# Designing a minibinder against Nob1

The target is the endoribonuclease Nob1 from Nitrososphaerota.

Target sequence: MDFRILDASAFYAGVPFRSSSDCYTTSLVYDEIKHIKKNHDALGTLLETNRLKIREPDTNSTKAAAEAAKNTGDYPQLSKQDLSVIALGIELDGEIISDDFAISNVARNLGLKISPIMTQGIKDVGKWVHYCPGCKTNHESGKECPICATPLKRKLLKKQ

Starting binder sequence: DEEEELIRLQFRIQYRLYREFKPEYRRLKRNGYDEEAEELQKLFYEIIDEIYDIFEELLEEVAQ

Backbone model:
């Protein structure tokens, strides 16, 4: 199984929401993008269904990412979130999904796989439903579960 | 189909907004304009949340 590692841009482009099996990111990236679940819990649903996993890079991989970024001259441009993505790529020997030039430059220097976001096709586009986390039922509409009154969350179902 | 096209449009809009936001945020932070950078980021997050709300309504209309 190949590890696909997402930066923040991949989340806004919908990579984990549109298709695909398991995706990985770091807690620093998740902290940056977690605001998008304000009105519906799309990120929470990905985590509950193991379609998105949050993983911290180890210390050695973090140091290697920073050293590589300094060697390429990209270190001043990279956020701590960006460096954590590179570090996780090192640790897992994973594929980084990003269009960021600085991340791409460092990843290539390290010999890591990197793919642009545009190459991430949609295998199946799902249907958005309202999910009750209390009784684990799906509904077509509403803000509260008609069974238990629990506030409903948005969930993306795969077709078929 | 219509649902697939709406979902693709939503994420294309969000991605393009992020590409405009992030370089300007980095420029502001790098030059010491922290307050302006945080205000820009807040606006970006509010726009993304609004986009999700709009497309939720559109997707429900198409599903009927």
């Amino acid at each position: 199984m190949d590890f696909r590692i997402l930066d923040a841009s991949a989340f806004y482009a919908g990579v984990p929401f549109r298709s695909s099996s398991d995706c990985y990111t770091t807690s620093l990236v998740y902290d940056e993008i977690k605001h998008i679940k304000k009105n519906h819990d799309a990120l929470g649903t990905l985590l509950e269904t193991n379609r998105l996993k949050i993983r911290e890079p180890d210390t050695n991989s973090t140091k290697a990412a920073a050293e590589a970024a300094k060697n390429t001259g990209d270190y001043p441009q990279l956020s701590k979130q960006d460096l954590s993505v590179i570090a996780l790529g090192i640790e897992l020997d994973g594929e980084i999904i990003s269009d960021d030039f600085a991340i791409s430059n460092v990843a290539r220097n390290l010999g890591l796989k990197i793919s642009p976001i545009m190459t991430q096709g949609i295998k199946d586009v799902g249907k958005w439903v309202h999910y009750c986390p209390g009784c684990k039922t799906n509904h077509e509409s509403g803000k509260e579960c008609p069974i238990c009154a629990t506030p409903l969350k948005r969930k993306l179902l795969k077709k078929q | 189909d219509e649902e697939e096209e709406l979902i693709r449009l939503q994420f294309r809009i969000q991605y393009r907004l992020y590409r405009e936001f992030k370089p300007e945020y980095r420029r502001l932070k790098r030059n010491g304009y922290d307050e302006e950078a945080e205000e820009l980021q807040k606006l970006f997050y509010e726009i993304i949340d609004e986009i999700y709300d709009i497309f939720e309504e559109l997707l429900e209309e198409v599903a009927q």

All structures and outcomes here are computed predictions, not measurements.

1. Following F11Y+D49E, predicted binding to the target is enhanced. On the binder's first helix, Y11 lies against Nob1's A13, G14, F17 and R18, just as phenylalanine does. On the second helix, D49 meets only the target's K38, while the longer E49 spans I36, K37 and K38 and hydrogen bonds to both lysines' backbones. That reach may help, though the mutations are not tested separately. This variant becomes the working design.

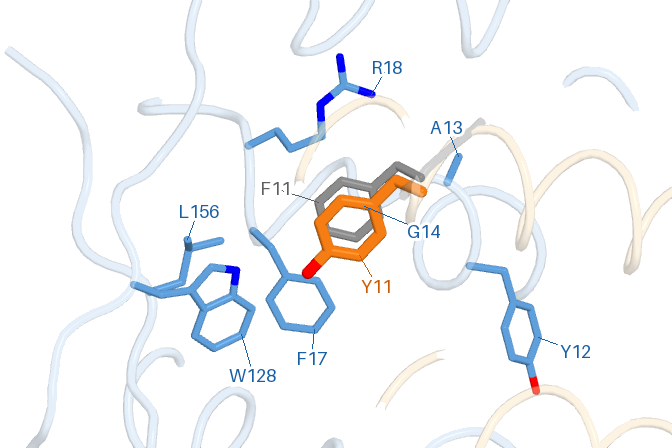
F11Y beside Nob1's A13, G14, F17 and R18, with the old side chain gray, the new one orange and target residues blue. Throughout, dashed lines are the polar contacts of just the one model drawn; some don't hold up in repeat predictions, and the text doesn't count them.

2. With Q14Y+I48L, the binder is predicted to grip the target worse. Binder Q14 hydrogen bonds to the backbone of Nob1's Y12, whereas the bulkier tyrosine lies against the target's A13, D99 and I117. Leucine at 48 keeps contact with target Y12 but loses I36, and the binder shifts. Either loss could matter, and neither mutation is kept.

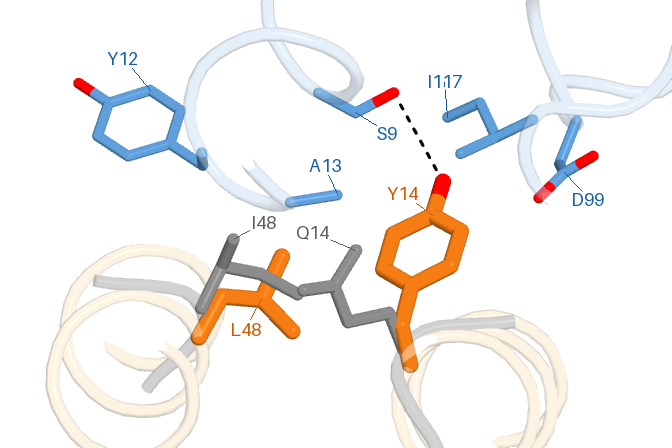
Q14Y+I48L near Nob1's Y12, A13, D99 and I117, with the old binder laid onto the new pose.

3. E4W+I7L seems to diminish predicted affinity. Near the start of the first helix, tryptophan trades E4's salt bridge with Nob1's K159 for broad contact around the target's I122, D124 and W128. Binder L7 still meets W128. The pose shifts and binder Q14 loses its backbone hydrogen bond, so the added surface may come at a cost elsewhere. The working design stands.

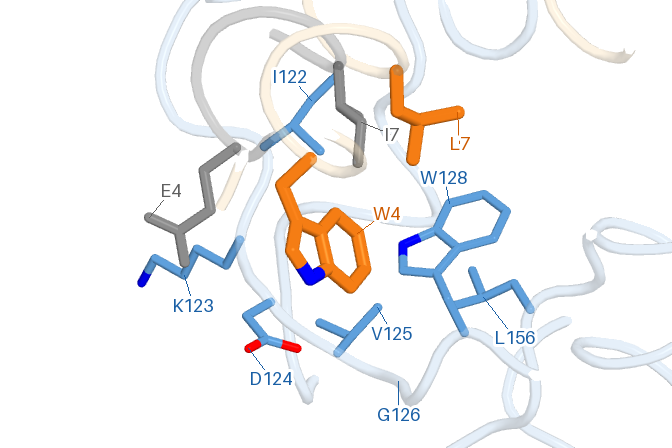
E4W+I7L with Nob1's I122, D124, W128 and L156.

4. According to the structural model, F44M+Y52L greatly decreases binding to the target. Both mutations remove aromatic rings from the second helix. F44 rests on Nob1's Y12, while methionine finds no stable partner. Y52 lies along the target's I36, K38 and N39 and hydrogen bonds to N39, whereas leucine, in a shifted pose, meets I33, K37 and H40. Either ring may be important, and both stay.

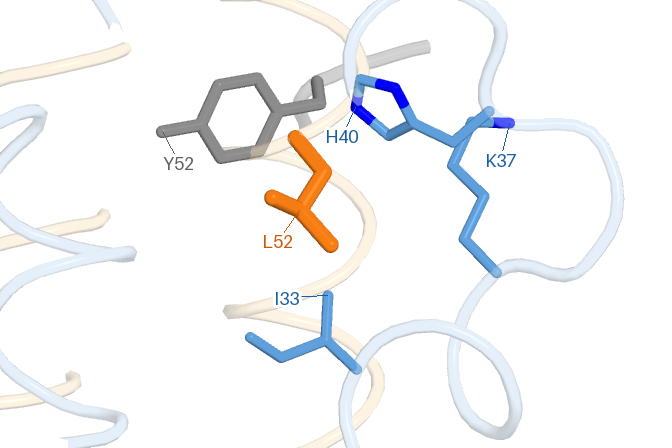
Y52L near Nob1's I33, K37 and H40, with the old binder overlaid on the new pose.

5. Predicted affinity following I7T+E49D decreases relative to the working design. The small, polar threonine gives up I7's contact with Nob1's W128. Aspartate at 49 preserves glutamate's contacts, including the backbone hydrogen bonds to target K37 and K38. The visible loss is at position 7, but the shorter acid could also contribute. Both mutations are dropped.

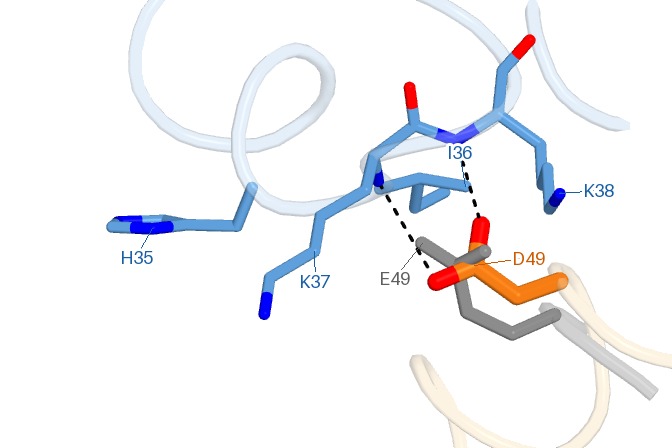
E49D alongside Nob1's H35, I36, K37 and K38.

6. Following I48T+E56Y, modelled binding is sharply reduced. Binder I48 sits against Nob1's Y12 and I36, while the more polar threonine touches Y12 and H35. Tyrosine at 56 reaches the target's H40 and R154 but cannot replace E56's salt bridge to K38, a lysine that binder E49 also releases. Poorer hydrophobic packing and lost charge pairing are both plausible causes. The working design is unchanged.

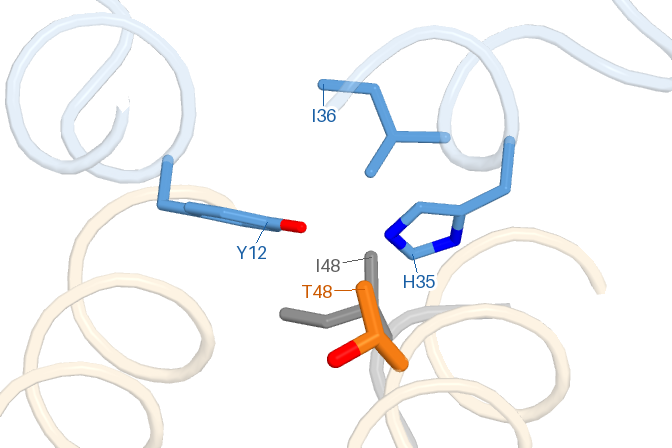
I48T with Nob1's Y12, H35 and I36.

7. With R30N+E60D, the binder is expected to grip the target better. Late in the first helix, R30 only grazes Nob1's Q77, whereas the compact asparagine hydrogen bonds to the backbone of target P76. Neither acid at position 60 has a lasting contact. The new bond is a plausible contributor, even as binder I7 leaves target W128 and binder R26 loses its salt bridge to target D82. Both mutations join the working design.

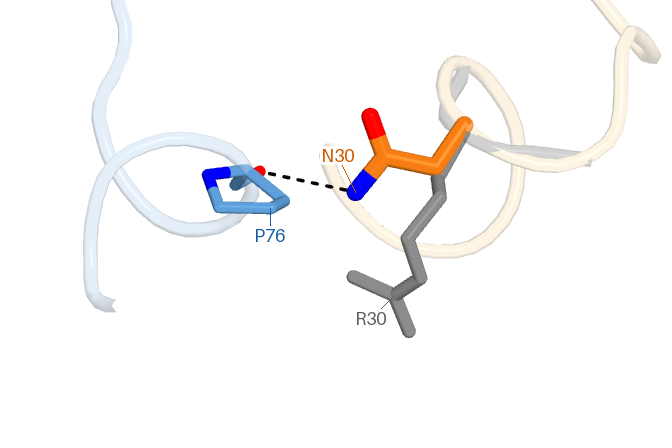
R30N beside Nob1's P76, with the old binder superposed on the new pose.

8. R12K+F44L seems to diminish computed affinity. Binder R12 just brushes Nob1's V125 and G126, and lysine makes no consistent contact. Leucine at 44 still touches target Y12, so the contacts offer little explanation. A flat aromatic ring may suit that tyrosine better than a branched aliphatic chain does. Neither mutation is carried forward.

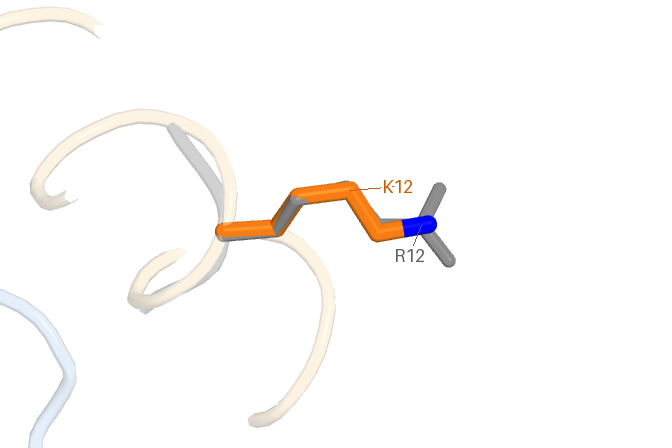
R12K, with the old binder laid onto the new pose and no target residue close enough to draw.

9. According to the structural model, K22Y+R26I decreases binding by a wide margin. On the first helix, K22 forms salt bridges with Nob1's D82 and D100. Tyrosine instead meets the target's D99 and M118, hydrogen bonding to the D99 backbone. Isoleucine loses R26's light contact with target P76 through S79, and the binder adopts a different pose. Removing positive charge beside an acidic patch probably hurts. The variant is set aside.

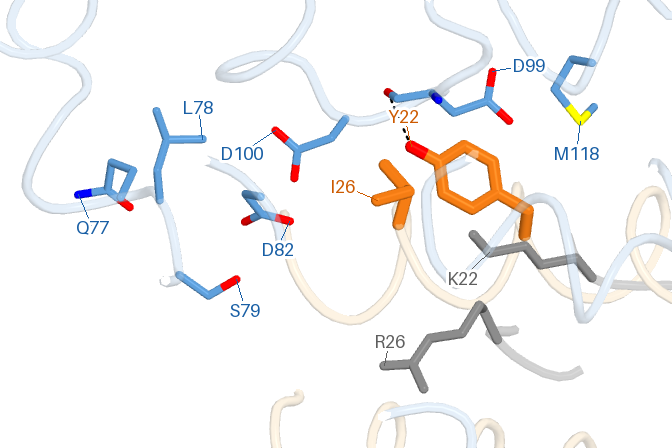
K22Y+R26I near Nob1's S79, D82, D99, D100 and M118.

10. Relative to the working design, predicted affinity following F44M+F55I falls steeply. Methionine only skims Nob1's Y12, where F44 packs against it, and binder Y52 loses target I36. Position 55 has no regular target contact with either residue, so any effect there may be indirect, perhaps through packing within the binder. Both phenylalanines remain.

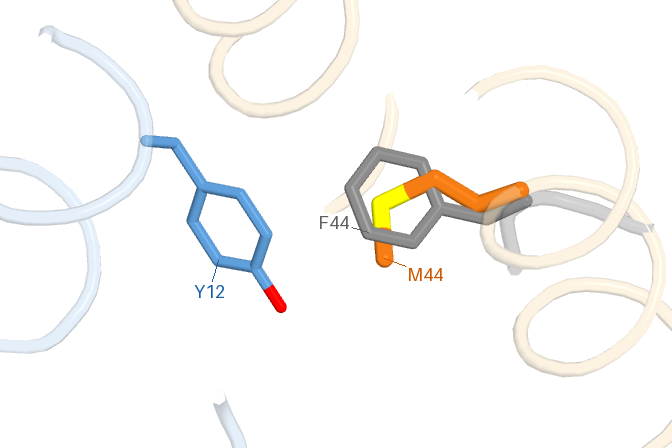
F44M next to Nob1's Y12, with the old binder overlaid on the new pose.

11. Following F44K+E56K, predicted binding is greatly reduced. The variant cannot be placed reliably on Nob1, so its contacts are unknown. In the working design's pose, one lysine would replace the ring resting on target Y12, and the other would turn a salt bridge with target K38 into a meeting of like charges. Either could be costly, and neither is kept.

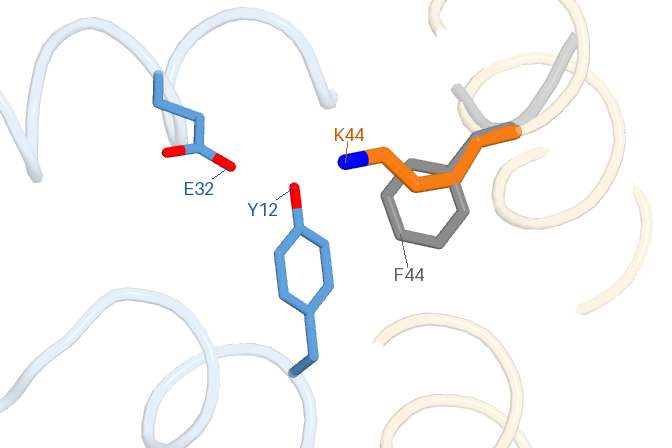
F44K near Nob1's Y12 and E32, with the variant laid onto the earlier design's pose.

12. With Y45V+E49Y, the binder is predicted to grip the target far worse. No trustworthy pose emerges, leaving only the old contacts to reason from. Valine is probably too short to cover Nob1's H35 and I36 as Y45 does, and tyrosine may not reproduce E49's hydrogen bonds to the backbone of target K37 and K38. The working design stays as it is.

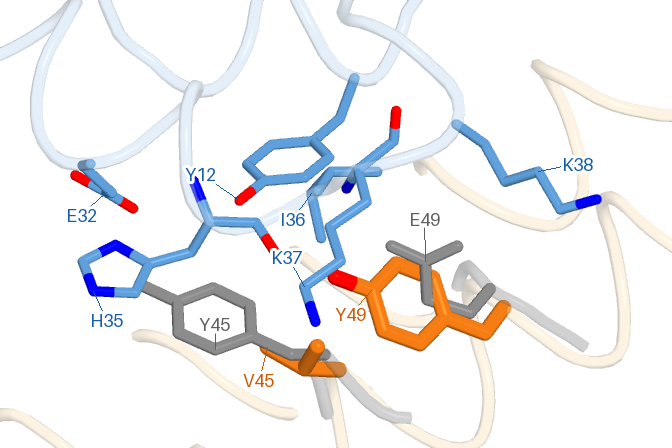
Y45V+E49Y near Nob1's H35, I36, K37 and K38, with the variant placed in the earlier design's pose.

13. Y11F+E49D seems to diminish modelled affinity substantially. This undoes the first variant's mutations. Phenylalanine keeps Nob1's A13, G14 and F17 but loses R18, while aspartate leaves the target's K37 and K38 backbone and merely grazes H40. As the pose shifts, binder Y45 and I48 both lose target I36, suggesting that Y11 and E49 together help seat the binder. Both are retained.

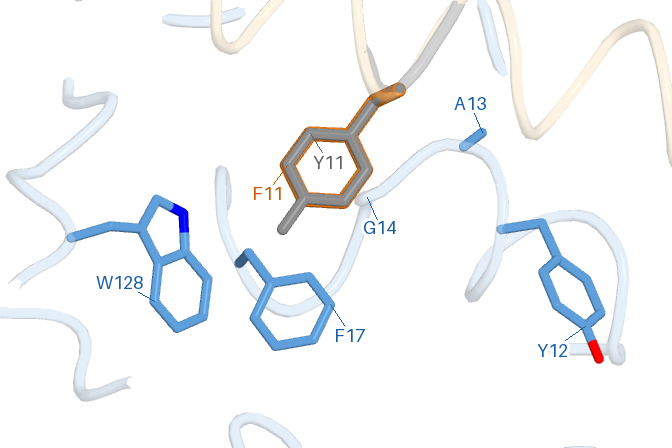
Y11F with Nob1's A13, G14 and F17, the old binder superposed on the new pose.

14. According to the structural model, R16D+E49D decreases binding to the target. Position 16, on the first helix, has no persistent target contact with either charge. Aspartate at 49 swaps glutamate's backbone hydrogen bonds for a bond to Nob1's N39. The binder shifts, its N30 losing target P76 and its E56 losing target K38. Shorter reach at 49 may contribute, as may the charge reversal. Both mutations are discarded.

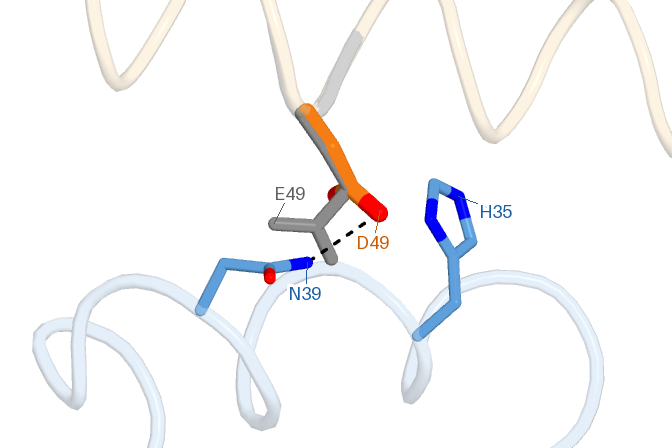
E49D near Nob1's H35 and N39, with the old binder laid onto the new pose.

15. Computed affinity following Y11M+Y18H drops far below that of the working design. Methionine keeps Y11's contacts with Nob1's A13 and G14 but loses F17 and R18. Further along the first helix, histidine retains Y18's contacts with target S9 and Y12 and adds hydrogen bonds to S9 and E32. Binder N30 also loses its bond to target P76. The lost contacts may outweigh the new ones, and both tyrosines stay.

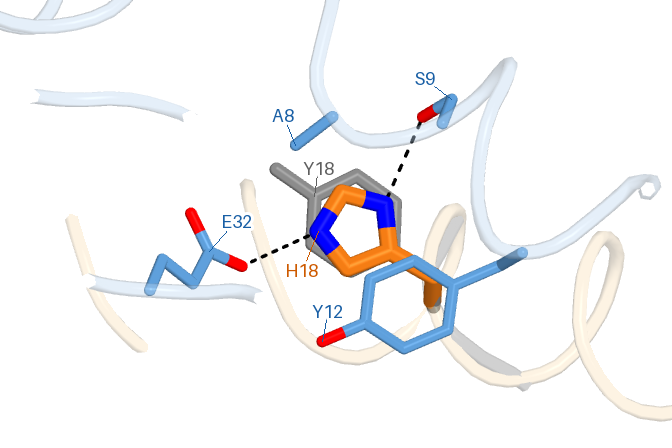
Y18H among Nob1's A8, S9, Y12 and E32, with the old binder overlaid on the new pose.

16. Following L9E+Y11W, predicted binding is much reduced. Glutamate loses L9's faint contact with Nob1's L156, while tryptophan touches the same target residues as Y11. The contacts do not explain so large a drop. The pose shifts, perhaps because the larger ring fits less well or the new charge disturbs the first helix. Neither mutation is adopted.

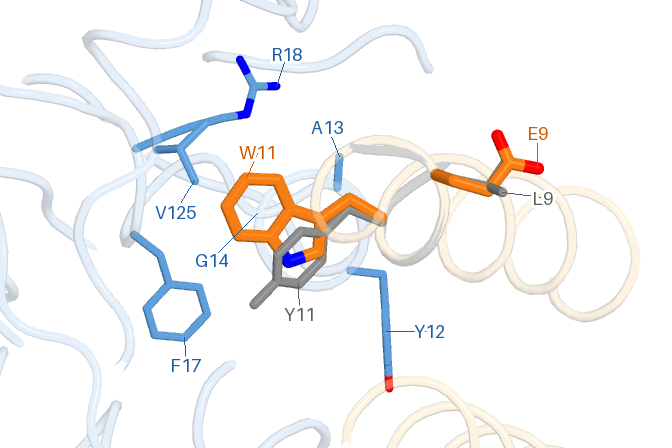
L9E+Y11W near Nob1's A13, G14, F17 and R18, with the old binder superposed on the new pose.

17. With R8D+Y15H, the binder is predicted to grip the target better. Binder R8 sits at the edge of contact with Nob1's similarly charged R18, and aspartate turns that pairing into a salt bridge. Histidine at 15 gives up target S9 but keeps Y15's packing against A13 and I117 and its hydrogen bond to D99. Charge matching is an appealing explanation, though the pose shifts and the smaller ring could also help. Both mutations enter the working design.

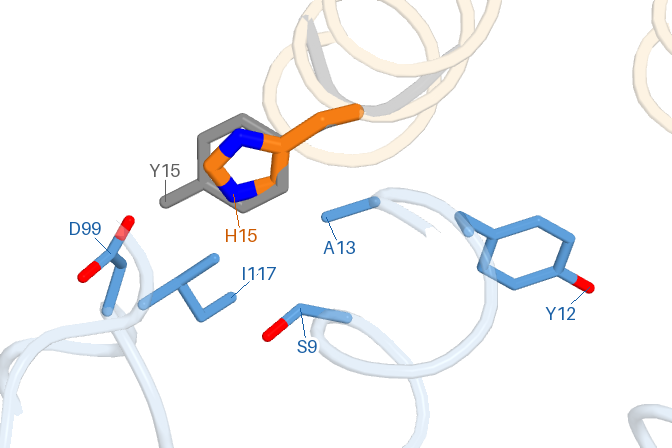
Y15H with Nob1's S9, A13, D99 and I117, the old binder laid onto the new pose.

18. I7T+Y52I seems to leave predicted affinity about intact. Binder I7 now rests on Nob1's R18, and threonine does likewise. Isoleucine at 52 keeps target K38 but loses I36 and the hydrogen bond to N39. Binder D53 gains packing against K38 as binder E56 loses its salt bridge there. The contacts do not show why these losses are tolerated. With no clear gain, the working design is unchanged.

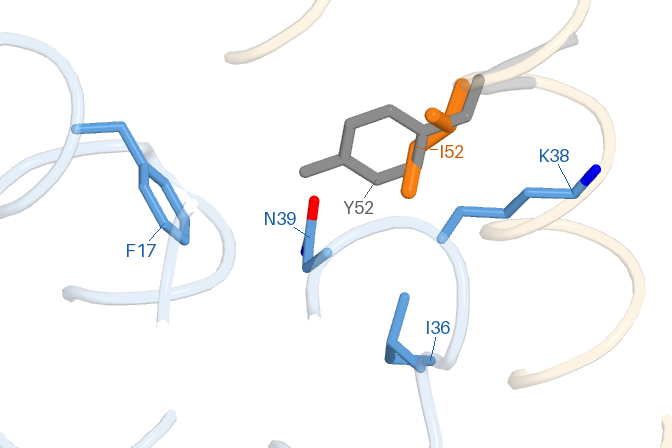
Y52I beside Nob1's F17, I36, K38 and N39.

The best design overall is variant 17, which carries R8D+F11Y+Y15H+R30N+D49E+E60D. It is predicted to bind far better than the starting binder, with a confidently modelled interface.

Final sequence: DEEEELIDLQYRIQHRLYREFKPEYRRLKNNGYDEEAEELQKLFYEIIEEIYDIFEELLDEVAQ

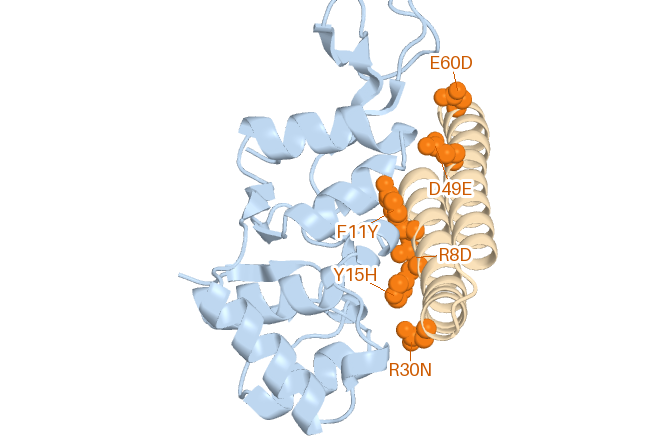
The whole final complex, with Nob1 pale blue, the binder pale orange and side chains that differ from the start as orange spheres.

What does Nob1 want from a binder? Because the mutations come in pairs, each position's preference is an inference. The predictions favor aromatic and hydrophobic packing around the target's Y12, supplied by binder Y18, F44 and I48, with binder Q14 hydrogen bonding to its backbone. They also favor tyrosine at binder position 11, against the target's A13, G14, F17 and R18, and a ring at 15 that can hydrogen bond to target D99.

Around that core, the predictions favor matched charges and bonds to the target's backbone. On the first helix, that means an acid at 8 facing Nob1's R18, lysine at 22 facing its D82 and D100, and asparagine at 30 for its P76 backbone. On the second helix, it means tyrosine at 45 over the target's H35 and I36, glutamate at 49 for the K37 and K38 backbone, and acids at 53 and 56 near K38.

Binder positions 7 and 52 appear more forgiving, at least in the final design. The predictions argue against replacing F44, shortening E49, stripping the positive charges from 22 and 26, or placing a positive side chain opposite the target's R18 or K38. They also disfavor bulky additions that win new contacts while displacing established ones.